# Nanobody substitutions against an RNase H domain protein

The target is a bacterial RNase H type-1 domain-containing protein.

Target sequence: MSKVLIYTDGGARNNPGPAGAGVIAYEGQRKLFEIKKFLGERTNNAAEYEAVILALTEAKRRGYASREIEVRMDSELIQRQLTDEYQIKEETLWPKYMKVHNLLVAHFPHVRFIHVPREENREADKLVNEAIDEGE

Starting nanobody, numbered sequentially: EVQLVESGGGVVQPGGSLRLSCAASGSLFRRSSMYWYRQAAGIERELIATIYRSGITNYVDSVKGRFTISRDNSENTMYLQMNSLRAEDTGLYYCAALDVVDYTVTTYWGQGTLVTVSS

Here is the predicted structure of the unmutated complex.
């Protein structure tokens, strides 16, 4: 089966500030789903984690959890934290990291986390900005 | 072929201490961050402590200051020192190894060791 590609982005205006999450998923060229969600007050990094949590939660709901999944993000920090190349120093991020790993352990046997250039994440970024604009 | 074996569980009174061990196969140990999870009756498994390959640690709030995770690379063994034990610490304790190959995250599990804190 083709793999599922999921692009995630999260961001805040002012850090912390009004924040949003954006997610868009594909199989080949076919769009599977997209999410935009206003998060209220968050830091950029918290919003990035919440976007990953939303993406995996929706993928599970739609029955994709057993597929080969590639989660793509433009935050090198978050990608390296999720693959344990970087430790989590900010304690407020630890509960979100835990949520991602609990999802992986329970439901997702085949997930890769990939860092991509910002230019390759524009669709997810647009959803973040829409979410913030609509939530304020 | 990958094995994680926990030991050190038992029955202890509140306020007591236990030290859990997790022996891992050598190649897995050297390349993995190591984890302790806890499962109380009727609850899903929860991550409680992490030690990265670098030696840096993270803990959930409920065990900070009471539990210490450590690793001994020469013996391919991870430890959890549990002090000031409380009744709510009762549960099945699992060690886990997170292995990353080609950006793919795989979790390997031990079979668990039971900790009972009761008066």
């Amino acid at each position: 089966m083709s793999k599922v590609l999921i692009y995630t982005d999260g961001g805040a205006r002012n850090n912390p500030g009004p924040a949003g999450a954006g997610v868009i998923a594909y199989e080949g060229q076919r769009k599977l789903f997209e999410i935009k969600k206003f998060l209220g007050e968050r830091t950029n990094n918290a919003a990035e984690y919440e976007a990953v949590i939303l993406a995996l939660t929706e993928a599970k709901r739609r029955g994709y959890a057993s597929r080969e999944i590639e989660v793509r993000m433009d935050s090198e920090l978050i990608q390296r934290q999720l693959t344990d190349e970087y430790q989590i120093k900010e304690e407020t991020l630890w509960p979100k990291y835990m949520k991602v790993h609990n999802l992986l352990v329970a439901h997702f046997p085949h997930v890769r986390f990939i860092h991509v250039p910002r230019e390759e994440n524009r669709e997810a970024d647009k959803l973040v900005n829409e979410a913030i604009d609509e939530g304020e | 072929e990958v094995q994680l074996v926990e030991s050190g569980g038992g029955v202890v009174q509140p306020g007591g201490s236990l030290r859990l061990s997790c022996a891992a196969s050598g190649s897995l140990f050297r390349r993995s961050s190591m984890y302790w999870y806890r499962q109380a009756a009727g609850i899903e498994r929860e991550l409680i402590a992490t030690i990265y390959r670098s030696g840096i640690t993270n803990y959930v709030d409920s065990v900070k200051g009471r539990f210490t995770i450590s690793r001994d690379n020469s013996e391919n063994t991870m430890y959890l020192q549990m002090n000031s034990l409380r009744a709510e610490d009762t549960g099945l304790y699992y060690c886990a190894a997170l292995d990353v190959v080609d950006y793919t995250v795989t979790t390997y599990w031990g079979q668990g060791t039971l900790v009972t804190v009761s008066s």

Nothing here is measured in a laboratory: the structures are computed, and each effect is judged from the predicted interface.

## The CDR loops

Problem: What does Y103W, a larger aromatic ring in the binder's CDR3, do?

Solution: Predicted affinity holds steady. Like tyrosine, tryptophan rests against target I114 and forms a backbone hydrogen bond with target F113. It also reaches target T83, and binder Y59 gains a backbone bond to target W94, without evident benefit. The start remains the running best.

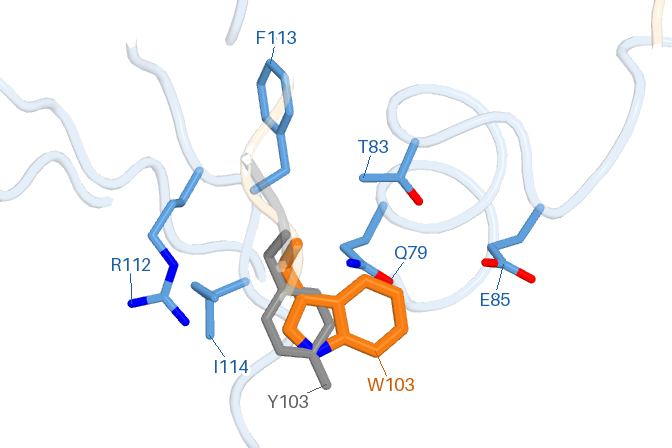
Y103W near target T83, F113 and I114, with the old side chain gray, the new one orange and target residues blue. Dashes in these pictures mark polar contacts in a single prediction; the text counts only contacts that most of the models share.

Problem: How does the polar substitution I56N fare in CDR2?

Solution: The prediction hardly moves, so isoleucine stays. Asparagine still lies against target Q87 and adds a hydrogen bond to it, while binder T50 loses contact with target W94. The two changes may offset each other.

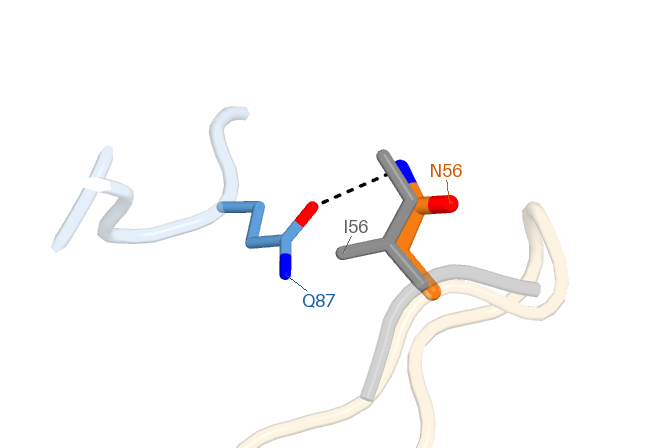
I56N beside target Q87.

Problem: What follows from combining S33F in CDR1 with Y103Q in CDR3?

Solution: Predicted affinity falls sharply, and both are dropped. Binder S33 previously hydrogen-bonds to target D84, and Y103 meets target F113 and I114, but the variant cannot be placed reliably. A bulky, nonpolar ring may suit D84 poorly, although this trial cannot separate the substitutions.

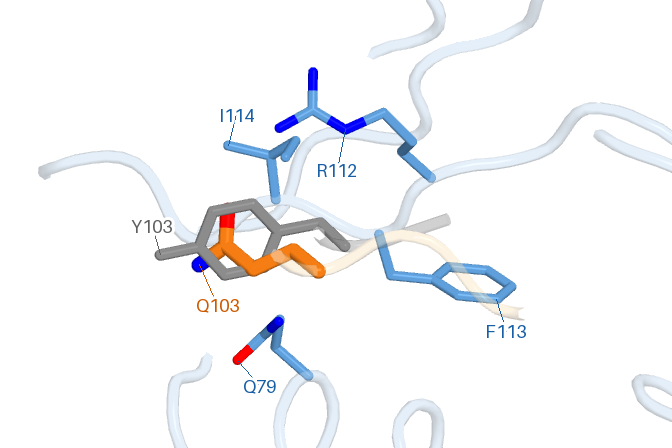
Y103Q with target Q79, R112, F113 and I114.

Problem: Does removing a CDR3 charge with D102T matter?

Solution: Predicted affinity is about the same, and aspartate stays. Threonine gives up the salt bridge to target R112 but preserves the backbone hydrogen bond to it, suggesting that the charge pair contributes little.

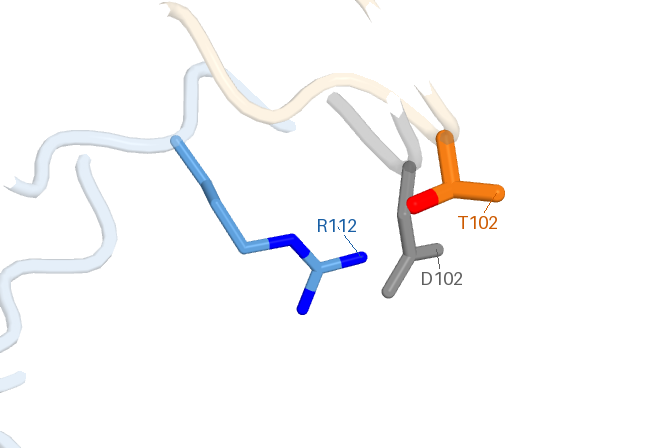
D102T beside target R112.

Problem: What about L98M, a more flexible side chain in CDR3?

Solution: There is no appreciable predicted change, so leucine remains. It touches target D84 and H101, whereas methionine keeps only D84. The salt bridge from binder K64 to target E91 also disappears, so neither lost contact seems essential.

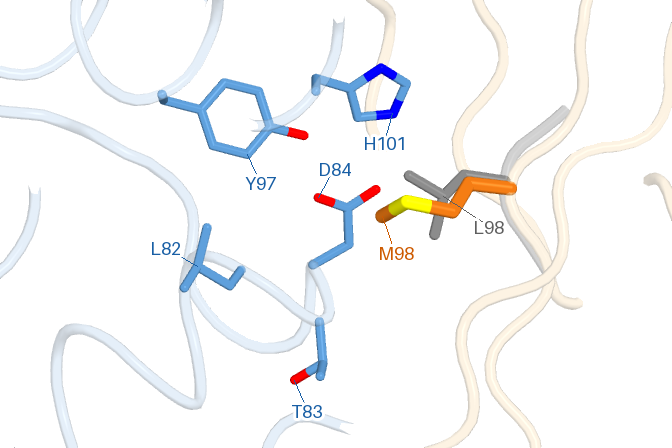
L98M among target D84, Y97 and H101.

Problem: What happens when N58G removes a CDR2 side chain?

Solution: Predicted affinity stays level, and the substitution is set aside. Asparagine lies against target W94, while glycine only grazes target W94 and M98. Binder L47 loses its W94 contact too, so this patch apparently tolerates looser packing.

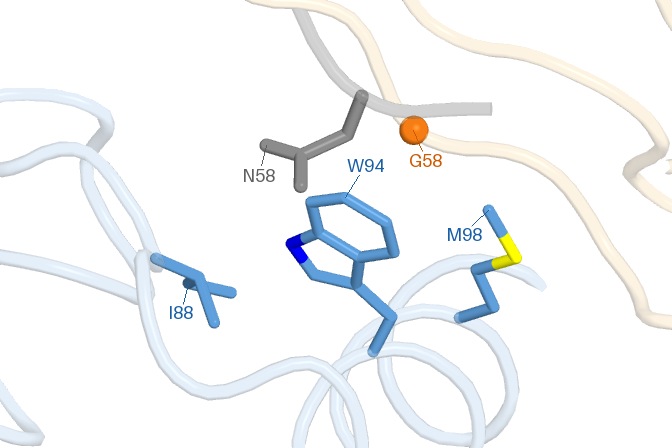
N58G near target I88, W94 and M98.

Problem: Next door in CDR2, what does Y59W do?

Solution: It brings neither a predicted gain nor a loss, and is not kept. Both rings merely brush target W94, so the extra bulk probably finds little to engage.

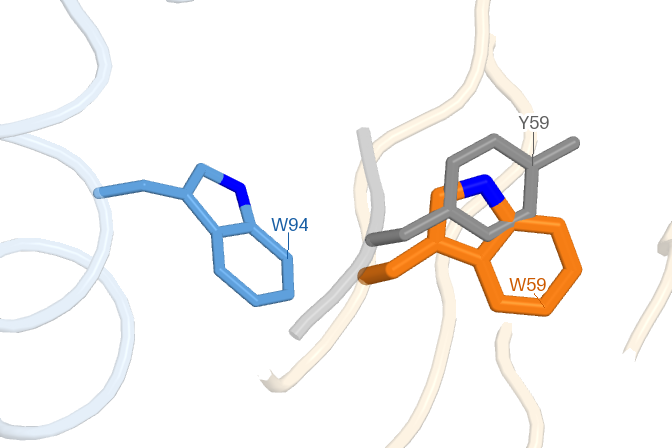
Y59W beside target W94.

## CDR3 and the surface around target D84

Problem: How does the design respond to V105G in the binder's CDR3?

Solution: Predicted affinity falls, so valine is retained. It pairs backbones with target V111 and packs against target F113, both strand residues. The variant's placement is too uncertain to read, but glycine plausibly sacrifices hydrophobic contact and loosens a stretch that valine holds extended.

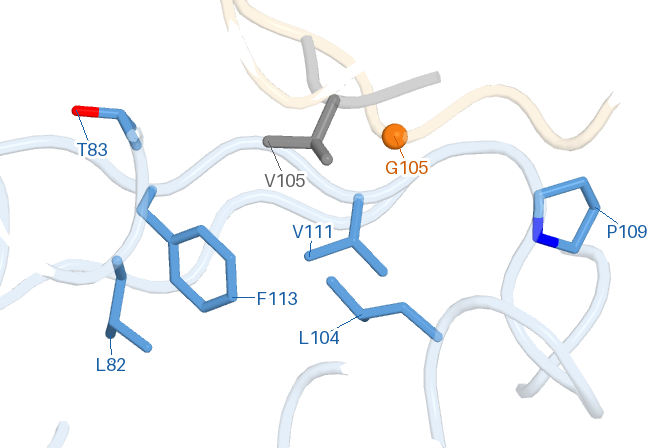
Binder V105G with target L82, L104, V111 and F113.

Problem: Does moving a side-chain branch with L98I in CDR3 make a difference?

Solution: The predicted effect is negligible, and leucine again stays. Isoleucine keeps target H101 and loses target D84, the reverse of methionine. Either contact appears dispensable while the other remains.

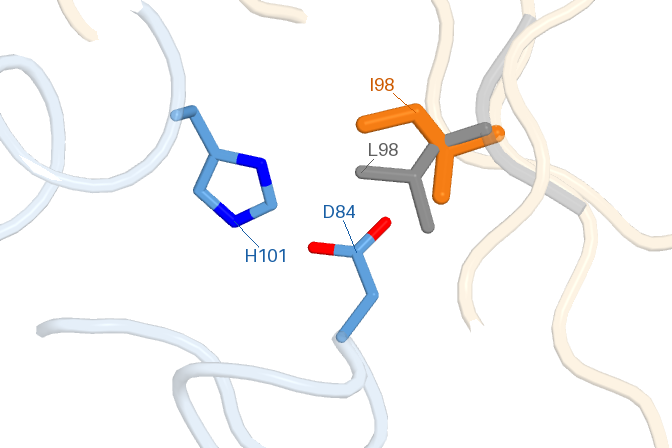
L98I with target D84 and H101.

Problem: What comes of pairing S33N in CDR1 with Y103G in CDR3?

Solution: Together they leave predicted affinity about where it is, and the pair is not adopted. Asparagine loses serine's hydrogen bond to target D84. Glycine gives up packing against target I114 but keeps the backbone bond to target F113, which requires no side chain.

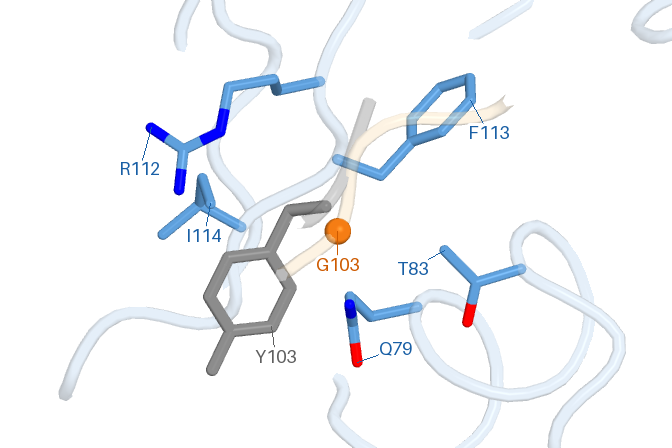
Y103G near target T83, F113 and I114.

Problem: And what does S33N do alone?

Solution: Predicted affinity is again little changed, so serine remains. Asparagine scarcely reaches target D84, suggesting that serine's hydrogen bond is expendable. If phenylalanine contributes to the earlier predicted loss, bulk is a likelier cause than the missing bond.

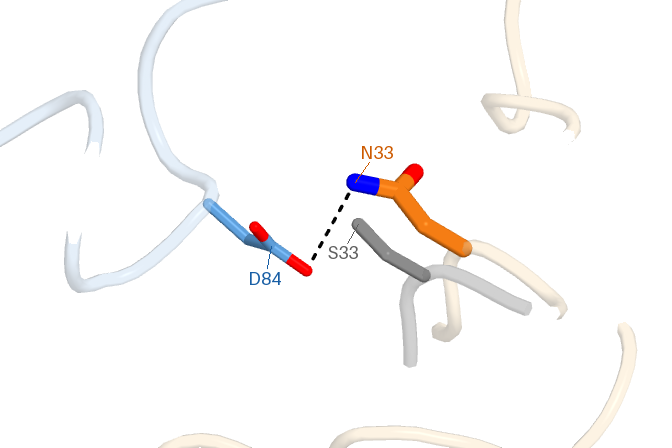
S33N beside target D84.

Problem: What if V100T swaps a methyl for a hydroxyl in CDR3?

Solution: The prediction is flat, and valine stays. Similarly shaped, threonine still sits against target T83 and adds a hydrogen bond to its backbone. That bond may only repay the cost of taking the hydroxyl out of water.

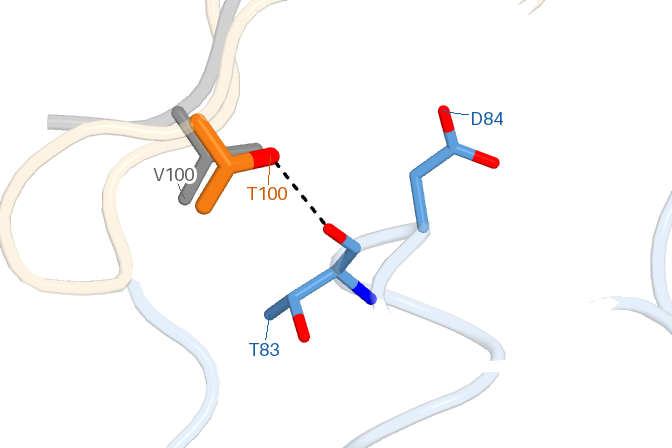
V100T near target T83 and D84.

## The target's helices and their neighbours

Problem: What is the effect of T107Y, toward the end of CDR3?

Solution: Predicted affinity rises sharply, and this variant becomes the running best. Threonine contacts only target V105. Tyrosine keeps that contact and also packs against and hydrogen-bonds to target H101, one helical turn away. Its ring probably covers more of the helix while delivering a hydroxyl to the histidine.

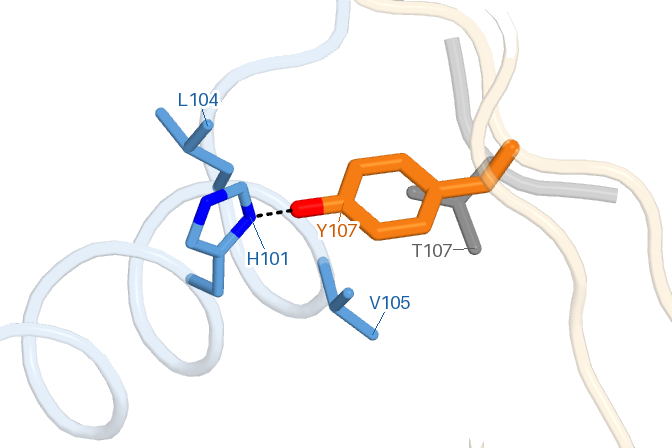
T107Y with target H101, L104 and V105.

Problem: With binder Y107 in place, how does Y59W fare in CDR2?

Solution: No clear predicted change results, and it is left out. Position 59 goes from grazing target W94 to bonding with it through the binder's backbone, which needs no particular ring. Elsewhere, binder S33 gains packing against target D84, and binder I56 loses contact with target K89.

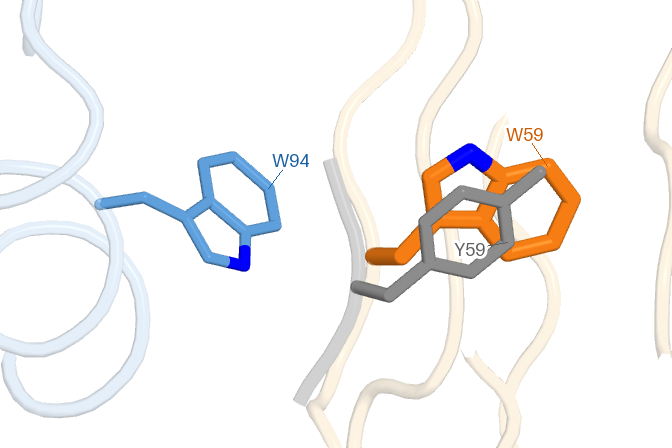
Y59W next to target W94.

Problem: What does V100T in CDR3 do on this background?

Solution: Predicted affinity matches the running best, which keeps valine. Threonine again preserves the contact with target T83 and bonds to its backbone, so the site seems indifferent to this added polarity.

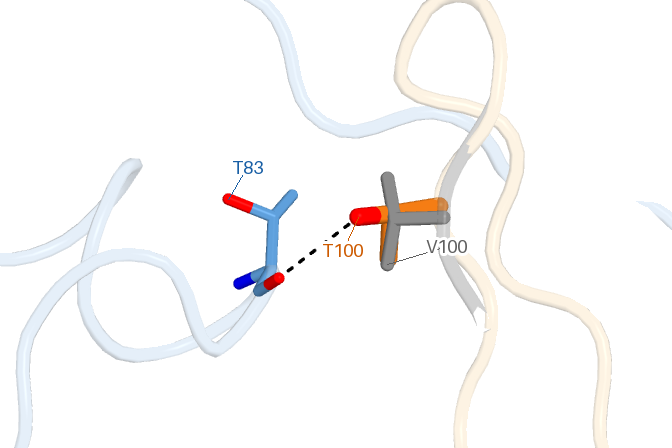
V100T beside target T83.

## The target's strands and the loop at Q87

Problem: What happens when the CDR3 substitution Y103G is made in the running best?

Solution: The result is a large predicted gain, and G103 is carried forward. The backbone bond to target F113 survives, while packing against target I114 goes. Binder S33 and Y52 gain packing against target D84, and binder I56 loses target K89.

These contacts do not fully explain the size of the effect, though glycine's flexibility may let the loop settle differently. Y103G is neutral alongside S33N when the binder has T107, so its value appears to depend on the surrounding design.

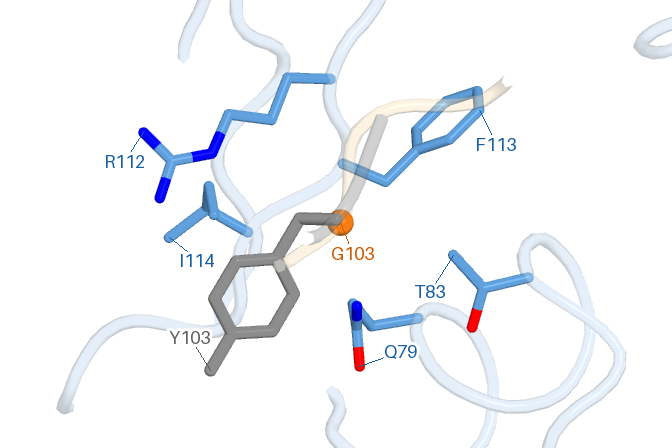
Y103G among target Q79, T83, R112, F113 and I114.

Problem: How do I56G in CDR2 and V105L in CDR3 fare together?

Solution: Predicted affinity rises, and both join the running best. Glycine largely withdraws from target Q87, which gains a hydrogen bond from the backbone of binder T57 and loses one from binder S54. Leucine preserves valine's backbone pairing with target V111 and its packing against target F113. Leucine may fill that hydrophobic site more fully, or glycine may let CDR2 adjust, but neither can be credited alone.

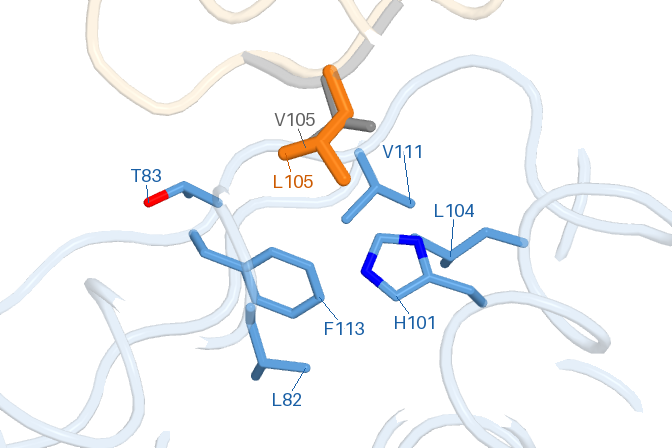
Binder V105L among target L82, L104, V111 and F113.

## The whole interface

The best design overall carries I56G, Y103G, V105L and T107Y. Its interface is confidently modelled, and its predicted affinity is far above the start's.

Final sequence: EVQLVESGGGVVQPGGSLRLSCAASGSLFRRSSMYWYRQAAGIERELIATIYRSGGTNYVDSVKGRFTISRDNSENTMYLQMNSLRAEDTGLYYCAALDVVDGTLTYYWGQGTLVTVSS

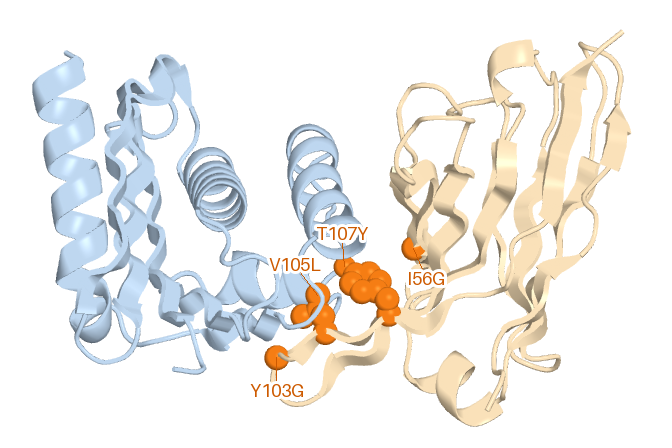
The final complex, with the target pale blue, the binder pale orange and the side chains that differ from the start as orange spheres.

The predictions favor a CDR3 that engages both strand and helix. Binder positions 102, 103 and 105 use their backbones to bond with target R112, F113 and V111, respectively. Binder 105 also calls for a hydrophobic side chain, valine or leucine. At binder 107, tyrosine is favored, bonding to target H101 and covering target L104 and V105. With that tyrosine present, glycine is preferred at 103.

Binder Y35 and Y52 meet the target loop around D84, while framework residues Y37, L47, V60 and W109 cover the target's helical face. These positions are never varied, so their preferences remain untested. The single substitutions tried at binder 33, 56, 58, 59, 98, 100 and 102 change little, even when they add a hydrogen bond. The predictions argue against glycine at binder 105 and against combining S33F with Y103Q.